# Side-chain substitutions in a minibinder against a glycine cleavage system transcriptional repressor

An exposed β-strand beside a helix poses two chemical problems: a binder must satisfy backbone hydrogen-bonding groups while covering a patchwork of nonpolar and charged side chains. Here that surface belongs to a gammaproteobacterial glycine cleavage system transcriptional repressor, and the binder has 64 residues. All structures and binding effects are a prediction model's estimates, not measurements.

Target sequence: MANFLVVTAMGTDRPGIVNELTKIVTQTNCNIVDSRLAVFGNEFTLILLLSGEWNAITRFEADLSVRSAQLELVTLMKRTSEHKLINYSGQVSVKLDGEDAPGCIGQFTEYLASRSIDLSSFRTKAKSGYQQIEMLINITDEADYADLQEHFEQLAEQLKLSIRFEHLEQH

Starting binder: NKASSEALMALLEDEMEELEEIARRLHGEERREIIQQLMQLVDQIIAIARGEGEDVELYFDFSN

A model of the two together, with the target as the first chain:
């Protein structure tokens, strides 16, 4: 039976501090189910919903208690109930190539973010003013795929990029 | 200035590595926000590399 833990961590924002916290999740074999991060001035607050086996969550609790003191963080932890996860039906490979232009990558990924579509992986190669981009995109609904394809085709045309789509089955 | 560009590139590369690891462990809106920050850095690195006449090859895996 999966166990769930809500973790709140607060402290002075500095390079690598969130990475230090997520390393504990990895080292204890817990998973991040959901998260929230806020930065105001020089302070951050990170809220995590973790899942794992009972022993993994227990190890996380112990390790965070020690590490929070070392990292000068204020932490709160509370065991909680199951969180509902989003299932996706497959992946789409999107390949772009053409003359590179400042900020072109952000325009594609901004659309994904606006539609709550998750990017699984990203590859780019830029050489002598020419750029190749490959994205693996998680889809949950075929209607979202059709809208994605239409928007990306229009954006690629505007940016003078060649675009190709390949629908990959989830196994 | 080459020395300044090298220092900036090293800082951006460190930040990209941190953001990739964070994104791999996050879900939902926070994951997408981190990825968006990472892509802004990628655009900056490509712009800097173009100004220096250098090539860029980057790969990020956000699967968990």
């Amino acid at each position: 039976m999966a166990n769930f833990l809500v973790v709140t961590a607060m402290g002075t924002d500095r390079p690598g501090i969130v990475n230090e916290l997520t390393k504990i999740v990895t080292q204890t074999n817990c998973n991040i189910v959901d998260s929230r991060l806020a930065v105001f001035g020089n302070e951050f607050t990170l809220i995590l919903l973790l899942s794992g086996e009972w022993n993994a969550i227990t190890r996380f609790e112990a390790d965070l208690s020690v590490r929070s003191a070392q990292l000068e963080l204020v932490t709160l932890m509370k065991r909680t109930s199951e969180h509902k996860l989003i299932n996706y039906s497959g992946q789409v490979s999107v390949k772009l190539d053409g003359e590179d232009a400042p900020g072109c990558i952000g325009q594609f990924t901004e659309y994904l973010a606006s539609r709550s579509i998750d990017l699984s992986s990203f590859r780019t190669k830029a050489k002598s003013g020419y750029q190749q981009i490959e994205m693996l995109i998680n889809i949950t609904d075929e209607a979202d795929y059709a809208d994605l394809q239409e928007h990306f085709e229009q954006l690629a045309e505007q940016l003078k990029l060649s675009i190709r789509f390949e629908h990959l089955e989830q196994h | 200035n080459k020395a300044s560009s090298e220092a900036l590139m090293a800082l951006l590369e460190d930040e990209m590595e941190e953001l990739e690891e964070i994104a791999r462990r996050l879900h939902g809106e926070e994951r997408r926000e981190i990825i968006q920050q990472l892509m802004q850095l990628v655009d900056q690195i490509i712009a800097i590399a173009r100004g220096e006449g250098e090539d860029v090859e980057l790969y990020f895996d956000f699967s968990n």

The binder's C-terminal strand pairs with target residues Ser120 to Ala126, while its second helix lies against the target helix containing Ile105, Thr109 and Ala113. Substitutions always refer to the binder. Each mutant is built on and compared with the reference, the best design up to that point.

## 1. F62Y

Binder Phe62, just beyond the strand, rests against target Leu119 and Ser120 and pairs with the Ser120 backbone. When introduced into this binder, F62Y is predicted to impair binding severely and is rejected. Tyrosine keeps these contacts, although binder Glu30 loses a salt bridge to target Arg36. The local contacts do not explain the penalty; the added hydroxyl may be poorly accommodated.

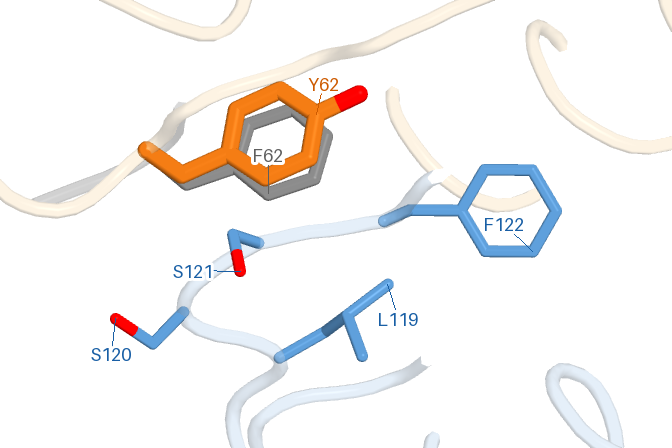
F62Y near target Leu119, Ser120 and Phe122, with the old side chain gray, the new one orange and target residues blue. Each close-up shows one of several predicted models, with close polar atoms joined by dashes; the discussion ignores those that don't recur across predictions.

## 2. D43E

Binder Asp43, in the second helix, touches target Gly103 and hydrogen-bonds to the Gly106 backbone. Predicted binding goes up with D43E, which becomes the reference. Glutamate reaches the backbones of Gly103 and Ile105 as well. Its extra methylene probably lets the carboxylate better cap the start of the target helix, where amide groups lack partners. Binder Glu30 loses its salt bridge here too, so that bridge appears dispensable.

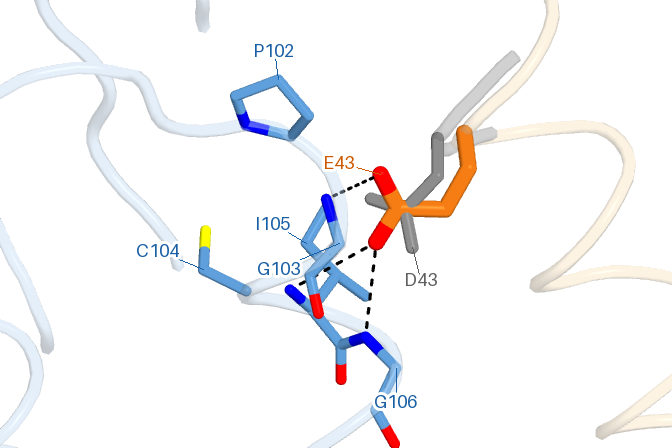
D43E beside target Gly103, Ile105 and Gly106.

## 3. R50H/Y59H

Binder Arg50 forms a salt bridge with target Asp100, and strand residue Tyr59 lies against target Ser121 and Arg123. The R50H/Y59H variant is thought to leave the binder less able to bind and is discarded. His50 only grazes Asp100, and His59 retains Arg123 alone. Histidine is shorter and mostly neutral, so lost charge pairing or reduced strand coverage could be responsible.

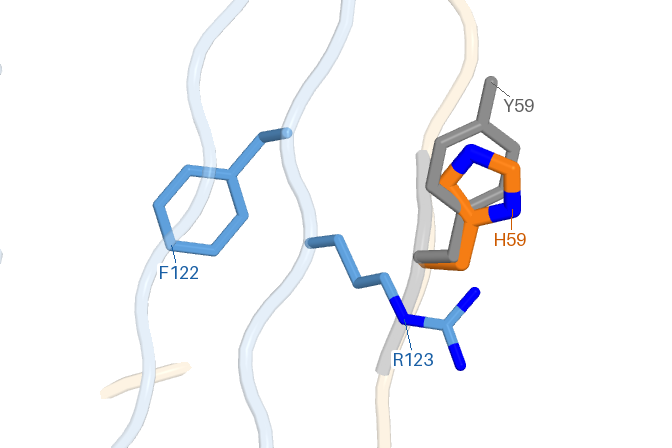
Y59H beside target Phe122 and Arg123.

## 4. R31Y/E43A

Binder Arg31 hydrogen-bonds to the backbone of target Leu119, while Glu43 caps the target helix. Introduced together, R31Y/E43A is predicted to impair binding greatly and is not kept. The model cannot place this mutant reliably. Removing polar anchors from both ends of the binder's contact helix is a plausible cause, but their contributions cannot be separated.

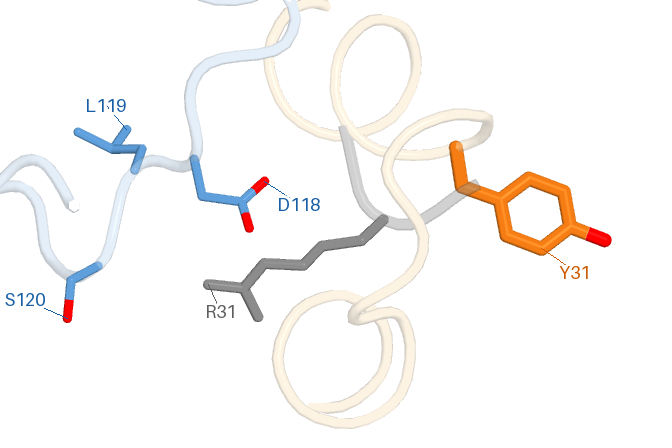
R31Y near target Asp118, Leu119 and Ser120.

## 5. M39E/E54Q/D61I/S63W

Binder Met39 contacts target Thr109 and Phe122. Glu54 has no steady partner, while Asp61 and Ser63 skim the target strand near Ser120. With M39E/E54Q/D61I/S63W, computed binding falls sharply, and the reference stands. No dependable binding arrangement emerges. Burying a carboxylate near Phe122 would be costly, though the other substitutions may contribute.

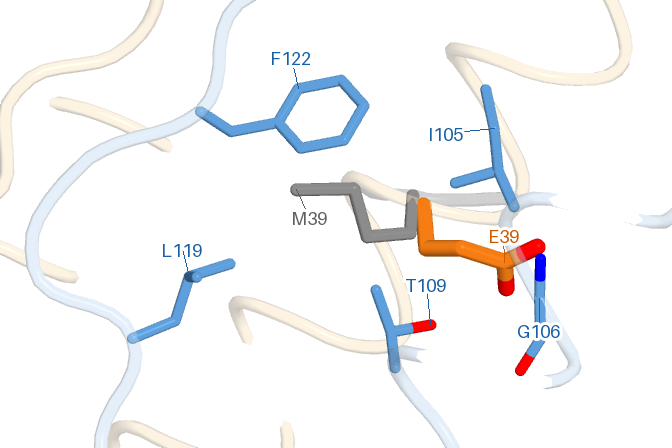
M39E amid target Ile105, Thr109, Leu119 and Phe122.

## 6. Q36L/E57D

Binder Gln36 hydrogen-bonds to target Thr109 and touches Ala113, while strand residue Glu57 lies against target Lys125. The Q36L/E57D variant is expected to bind better and becomes the reference. Leu36 covers target Thr109, Glu110 and Ala113, and binder Met39 regains contact with Ile105. Asp57 keeps Lys125 and adds a salt bridge to target Arg123. Nonpolar coverage of the helix, the new charge pair, or both may account for the gain.

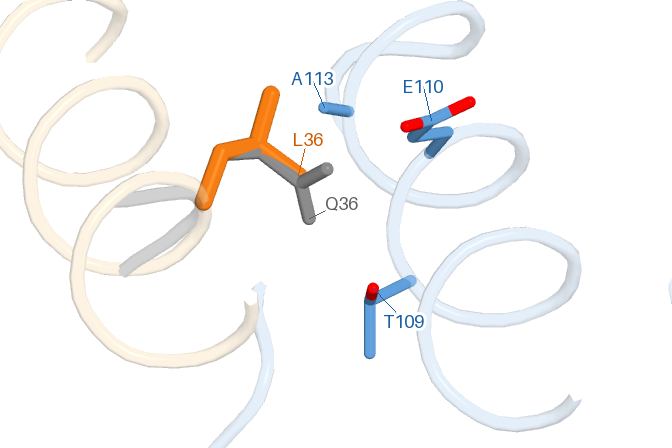
Q36L facing target Thr109, Glu110 and Ala113.

## 7. L8R/E17A/H27R/I46K

Binder Leu8 and Glu17, in the first helix, make no steady target contact. Loop residue His27 hydrogen-bonds to target His83, and Ile46 brushes target Ile105, Thr124 and Ala126. When introduced, L8R/E17A/H27R/I46K is predicted to improve binding, and all four substitutions are carried forward.

Only Lys46 engages the target, forming a salt bridge with Asp100 and hydrogen bonds with Thr124 and Gln131. The binder also shifts, so that its Glu29 and Arg32 hydrogen-bond to target Ser116 and Arg32 pairs with Asp118. A long cationic side chain seems suited to the polar patch around Asp100, but its effect is not isolated.

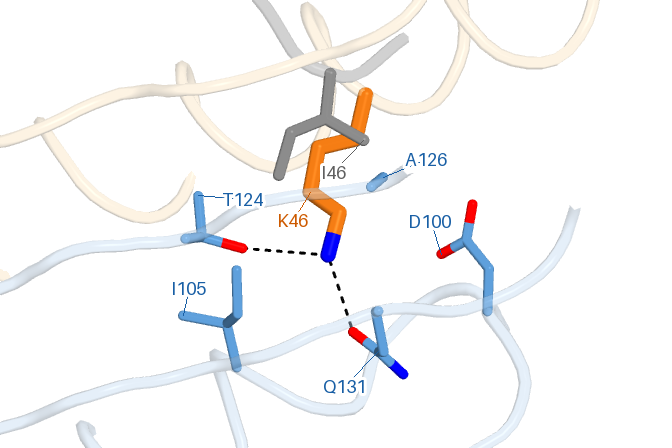
I46K among target Asp100, Thr124 and Gln131.

## 8. R25A/D57Q

Binder Arg25 lightly touches target Val33 and Asp34, and Asp57 pairs with target Arg123. Modelled binding stays about level with R25A/D57Q, so the reference is retained. Ala25 grazes target Thr22 and Ile32, while Gln57 gives up the salt bridge. That bridge therefore seems inessential, perhaps because water competes for exposed charges.

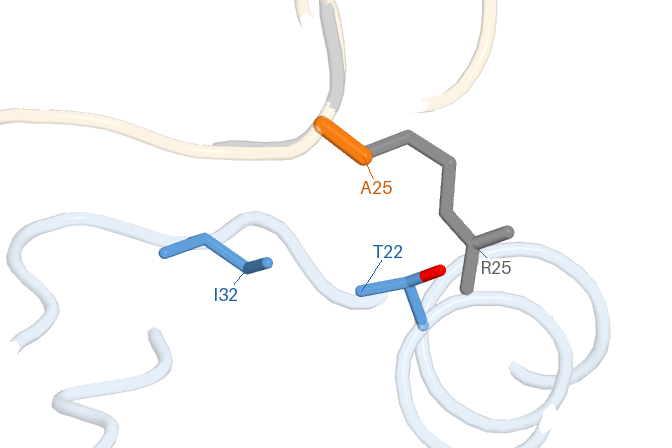
R25A near target Thr22 and Ile32.

## 9. R25L/E29D/L58I/F62M

Binder Arg25 is peripheral, and Glu29 hydrogen-bonds to target Ser116. Leu58 and Phe62 pair with the target strand and touch Thr124 and Leu119, respectively. The R25L/E29D/L58I/F62M variant is thought to bind about equally well and is not adopted. Leu25 and Asp29 have no steady partners, but Ile58 and Met62 preserve the backbone pairing. Methionine also covers Leu119, suggesting that position 62 needs nonpolar character more than an aromatic ring.

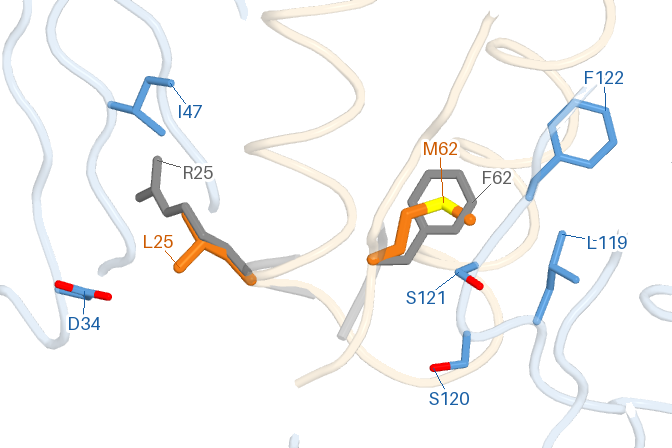
F62M and R25L, with target Asp34, Ile47 and Leu119 through Phe122.

## 10. E29S/E30A/I34T/Y59F

Binder Glu29 bonds to target Ser116, Tyr59 covers target Ser121 and Arg123, and Glu30 and Ile34 lack steady partners. Introducing E29S/E30A/I34T/Y59F is predicted to impair binding, and the mutant is dropped. Phe59 keeps the tyrosine's contacts, and Thr34 stays clear of the target. Ser29 and Ala30 form backbone bonds with target Ser35, while binder Arg32 loses its bonds to Ser116 and Asp118. This exchange at the start of the binder's second helix may be unfavorable.

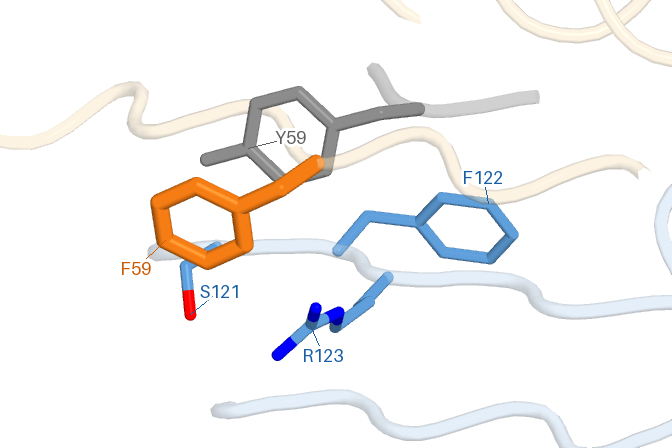
Y59F beside target Ser121, Phe122 and Arg123.

## 11. R25K

Binder Arg25 ends the first helix, just within reach of target Val33 and Asp34. With R25K, predicted binding stays put, as does the reference. Lysine rests against target Thr22, and the bond from binder Glu29 to Ser116 disappears. Both positions probably contribute little.

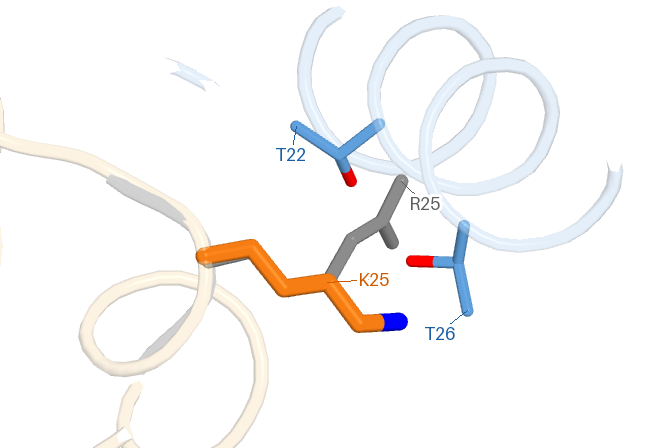
R25K near target Thr22 and Thr26.

## 12. R25Q/K46M/D61N/S63D

Binder Lys46 bonds to target Asp100, Thr124 and Gln131, and Ser63 pairs with the Ser120 backbone. Arg25 and Asp61 make only glancing contacts. The R25Q/K46M/D61N/S63D variant is expected to be about as able to bind and is not retained. Met46 trades the polar bonds for contact with target Ala126, and Asp63 hydrogen-bonds to target Ser120 and Asn138. Gln25 and Asn61 remain marginal. Either lysine is dispensable at position 46 or the new contacts compensate.

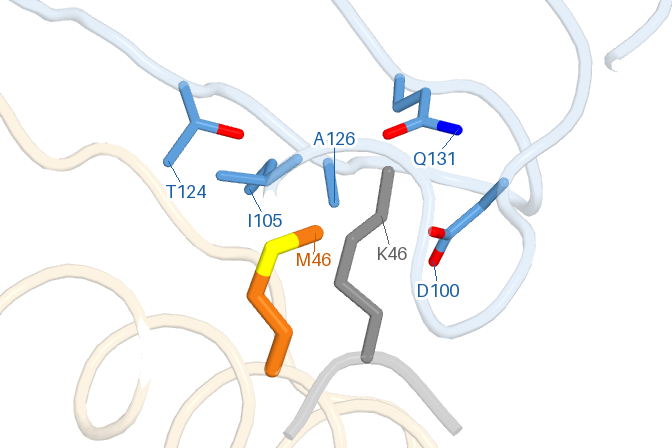
K46M among target Asp100, Thr124, Ala126 and Gln131.

## 13. L36M

Binder Leu36 covers target Thr109, Glu110 and Ala113. When introduced alone, L36M has no clear predicted effect on binding, and leucine stays. Methionine loses Thr109 but keeps Glu110 and Ala113. This helical surface apparently accepts nonpolar side chains of similar size.

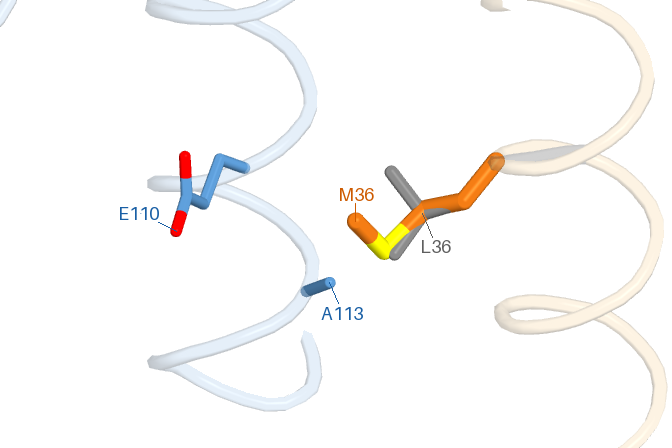
L36M facing target Glu110 and Ala113.

## 14. F60L/S63D

Binder Phe60 and Ser63 pair with the backbones of target Phe122 and Ser120, respectively. Computed binding holds roughly steady with F60L/S63D, leaving the reference unchanged. Leu60 keeps the pairing and nestles against Phe122, while Asp63 again reaches Ser120 and Asn138. Backbone bonding probably matters more than aromaticity at position 60.

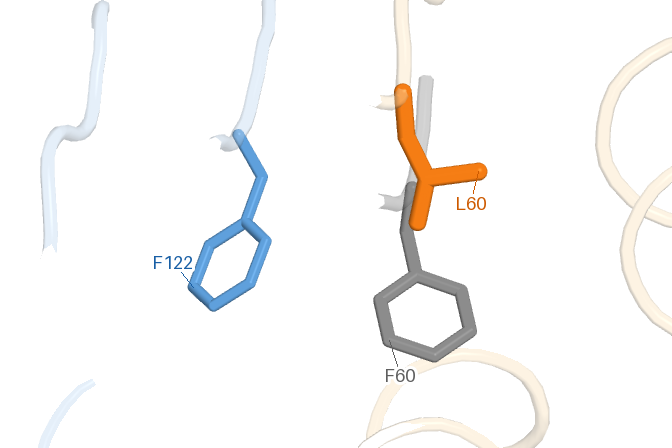
F60L beside target Phe122.

## 15. R25A/R27A/R31E/L36G

Binder Arg31 pairs with target Asp118 and bonds to the Leu119 backbone, while Leu36 covers the target helix. Arg25 and Arg27 make little or no contact. The R25A/R27A/R31E/L36G variant is thought to be far less able to bind and is rejected. Its placement on the target is unresolved. Glu31 would likely repel Asp118, and Gly36 would remove nonpolar coverage and could loosen the binder helix.

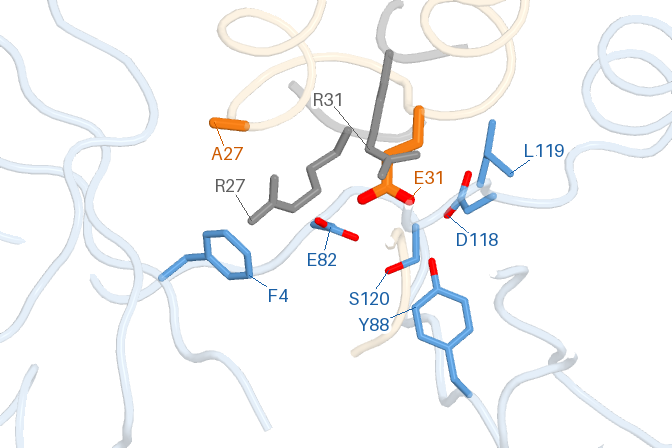
R27A and R31E, with target Glu82, Tyr88, Asp118 and Leu119.

## 16. R27S/E29Q/I35S/V56M

Binder Arg27 has no steady partner, Glu29 bonds to target Ser116, Ile35 touches target Leu119, and Val56 pairs with target Ala126. Introducing R27S/E29Q/I35S/V56M is predicted to impair binding strongly, so the reference stands. The binder shifts, and its Arg31 releases Asp118 and Leu119. Ser27 bonds to the backbone of target Lys84, and Met56 preserves strand pairing, but Gln29 and Ser35 lack steady partners. Losing the isoleucine against Leu119 is a plausible, though unisolated, cause.

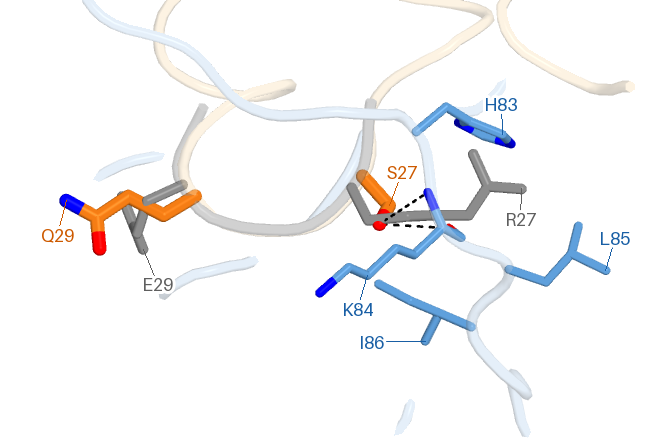
R27S and E29Q, with target His83 through Ile86.

## Final design and interface requirements

The best design is mutant 7, which carries L8R/E17A/H27R/Q36L/D43E/I46K/E57D. It is predicted to bind far better than the starting binder, with a confidently modelled interface.

Final binder: NKASSEARMALLEDEMAELEEIARRLRGEERREIILQLMQLVEQIKAIARGEGEDVDLYFDFSN

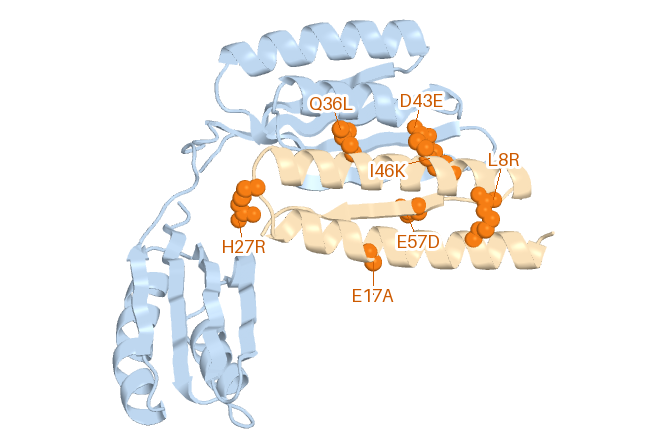
The final complex, with the target pale blue, the binder pale orange and substituted side chains as orange spheres.

The predictions favor a binder that pairs with the target strand through positions 56, 58, 60 and 62 and lays nonpolar side chains alongside it. These include Ile35 against target Leu119, Met39 against Ile105 and Phe122, leucine or methionine at 36 against Ala113, and phenylalanine or possibly methionine at 62.

Around this core, they favor glutamate at binder position 43 to cap the target helix, Arg31 and Arg32 near target Asp118, and Arg50 near Asp100. Lysine fits position 46 but appears replaceable, and positions 25, 57 and 63 allow some variation.

The clearest single substitution to avoid is tyrosine at 62. On evidence from combined substitutions only, the predictions also disfavor replacing Arg31, introducing charge at 39, shrinking 35, 36 or 43, and placing histidine at both 50 and 59.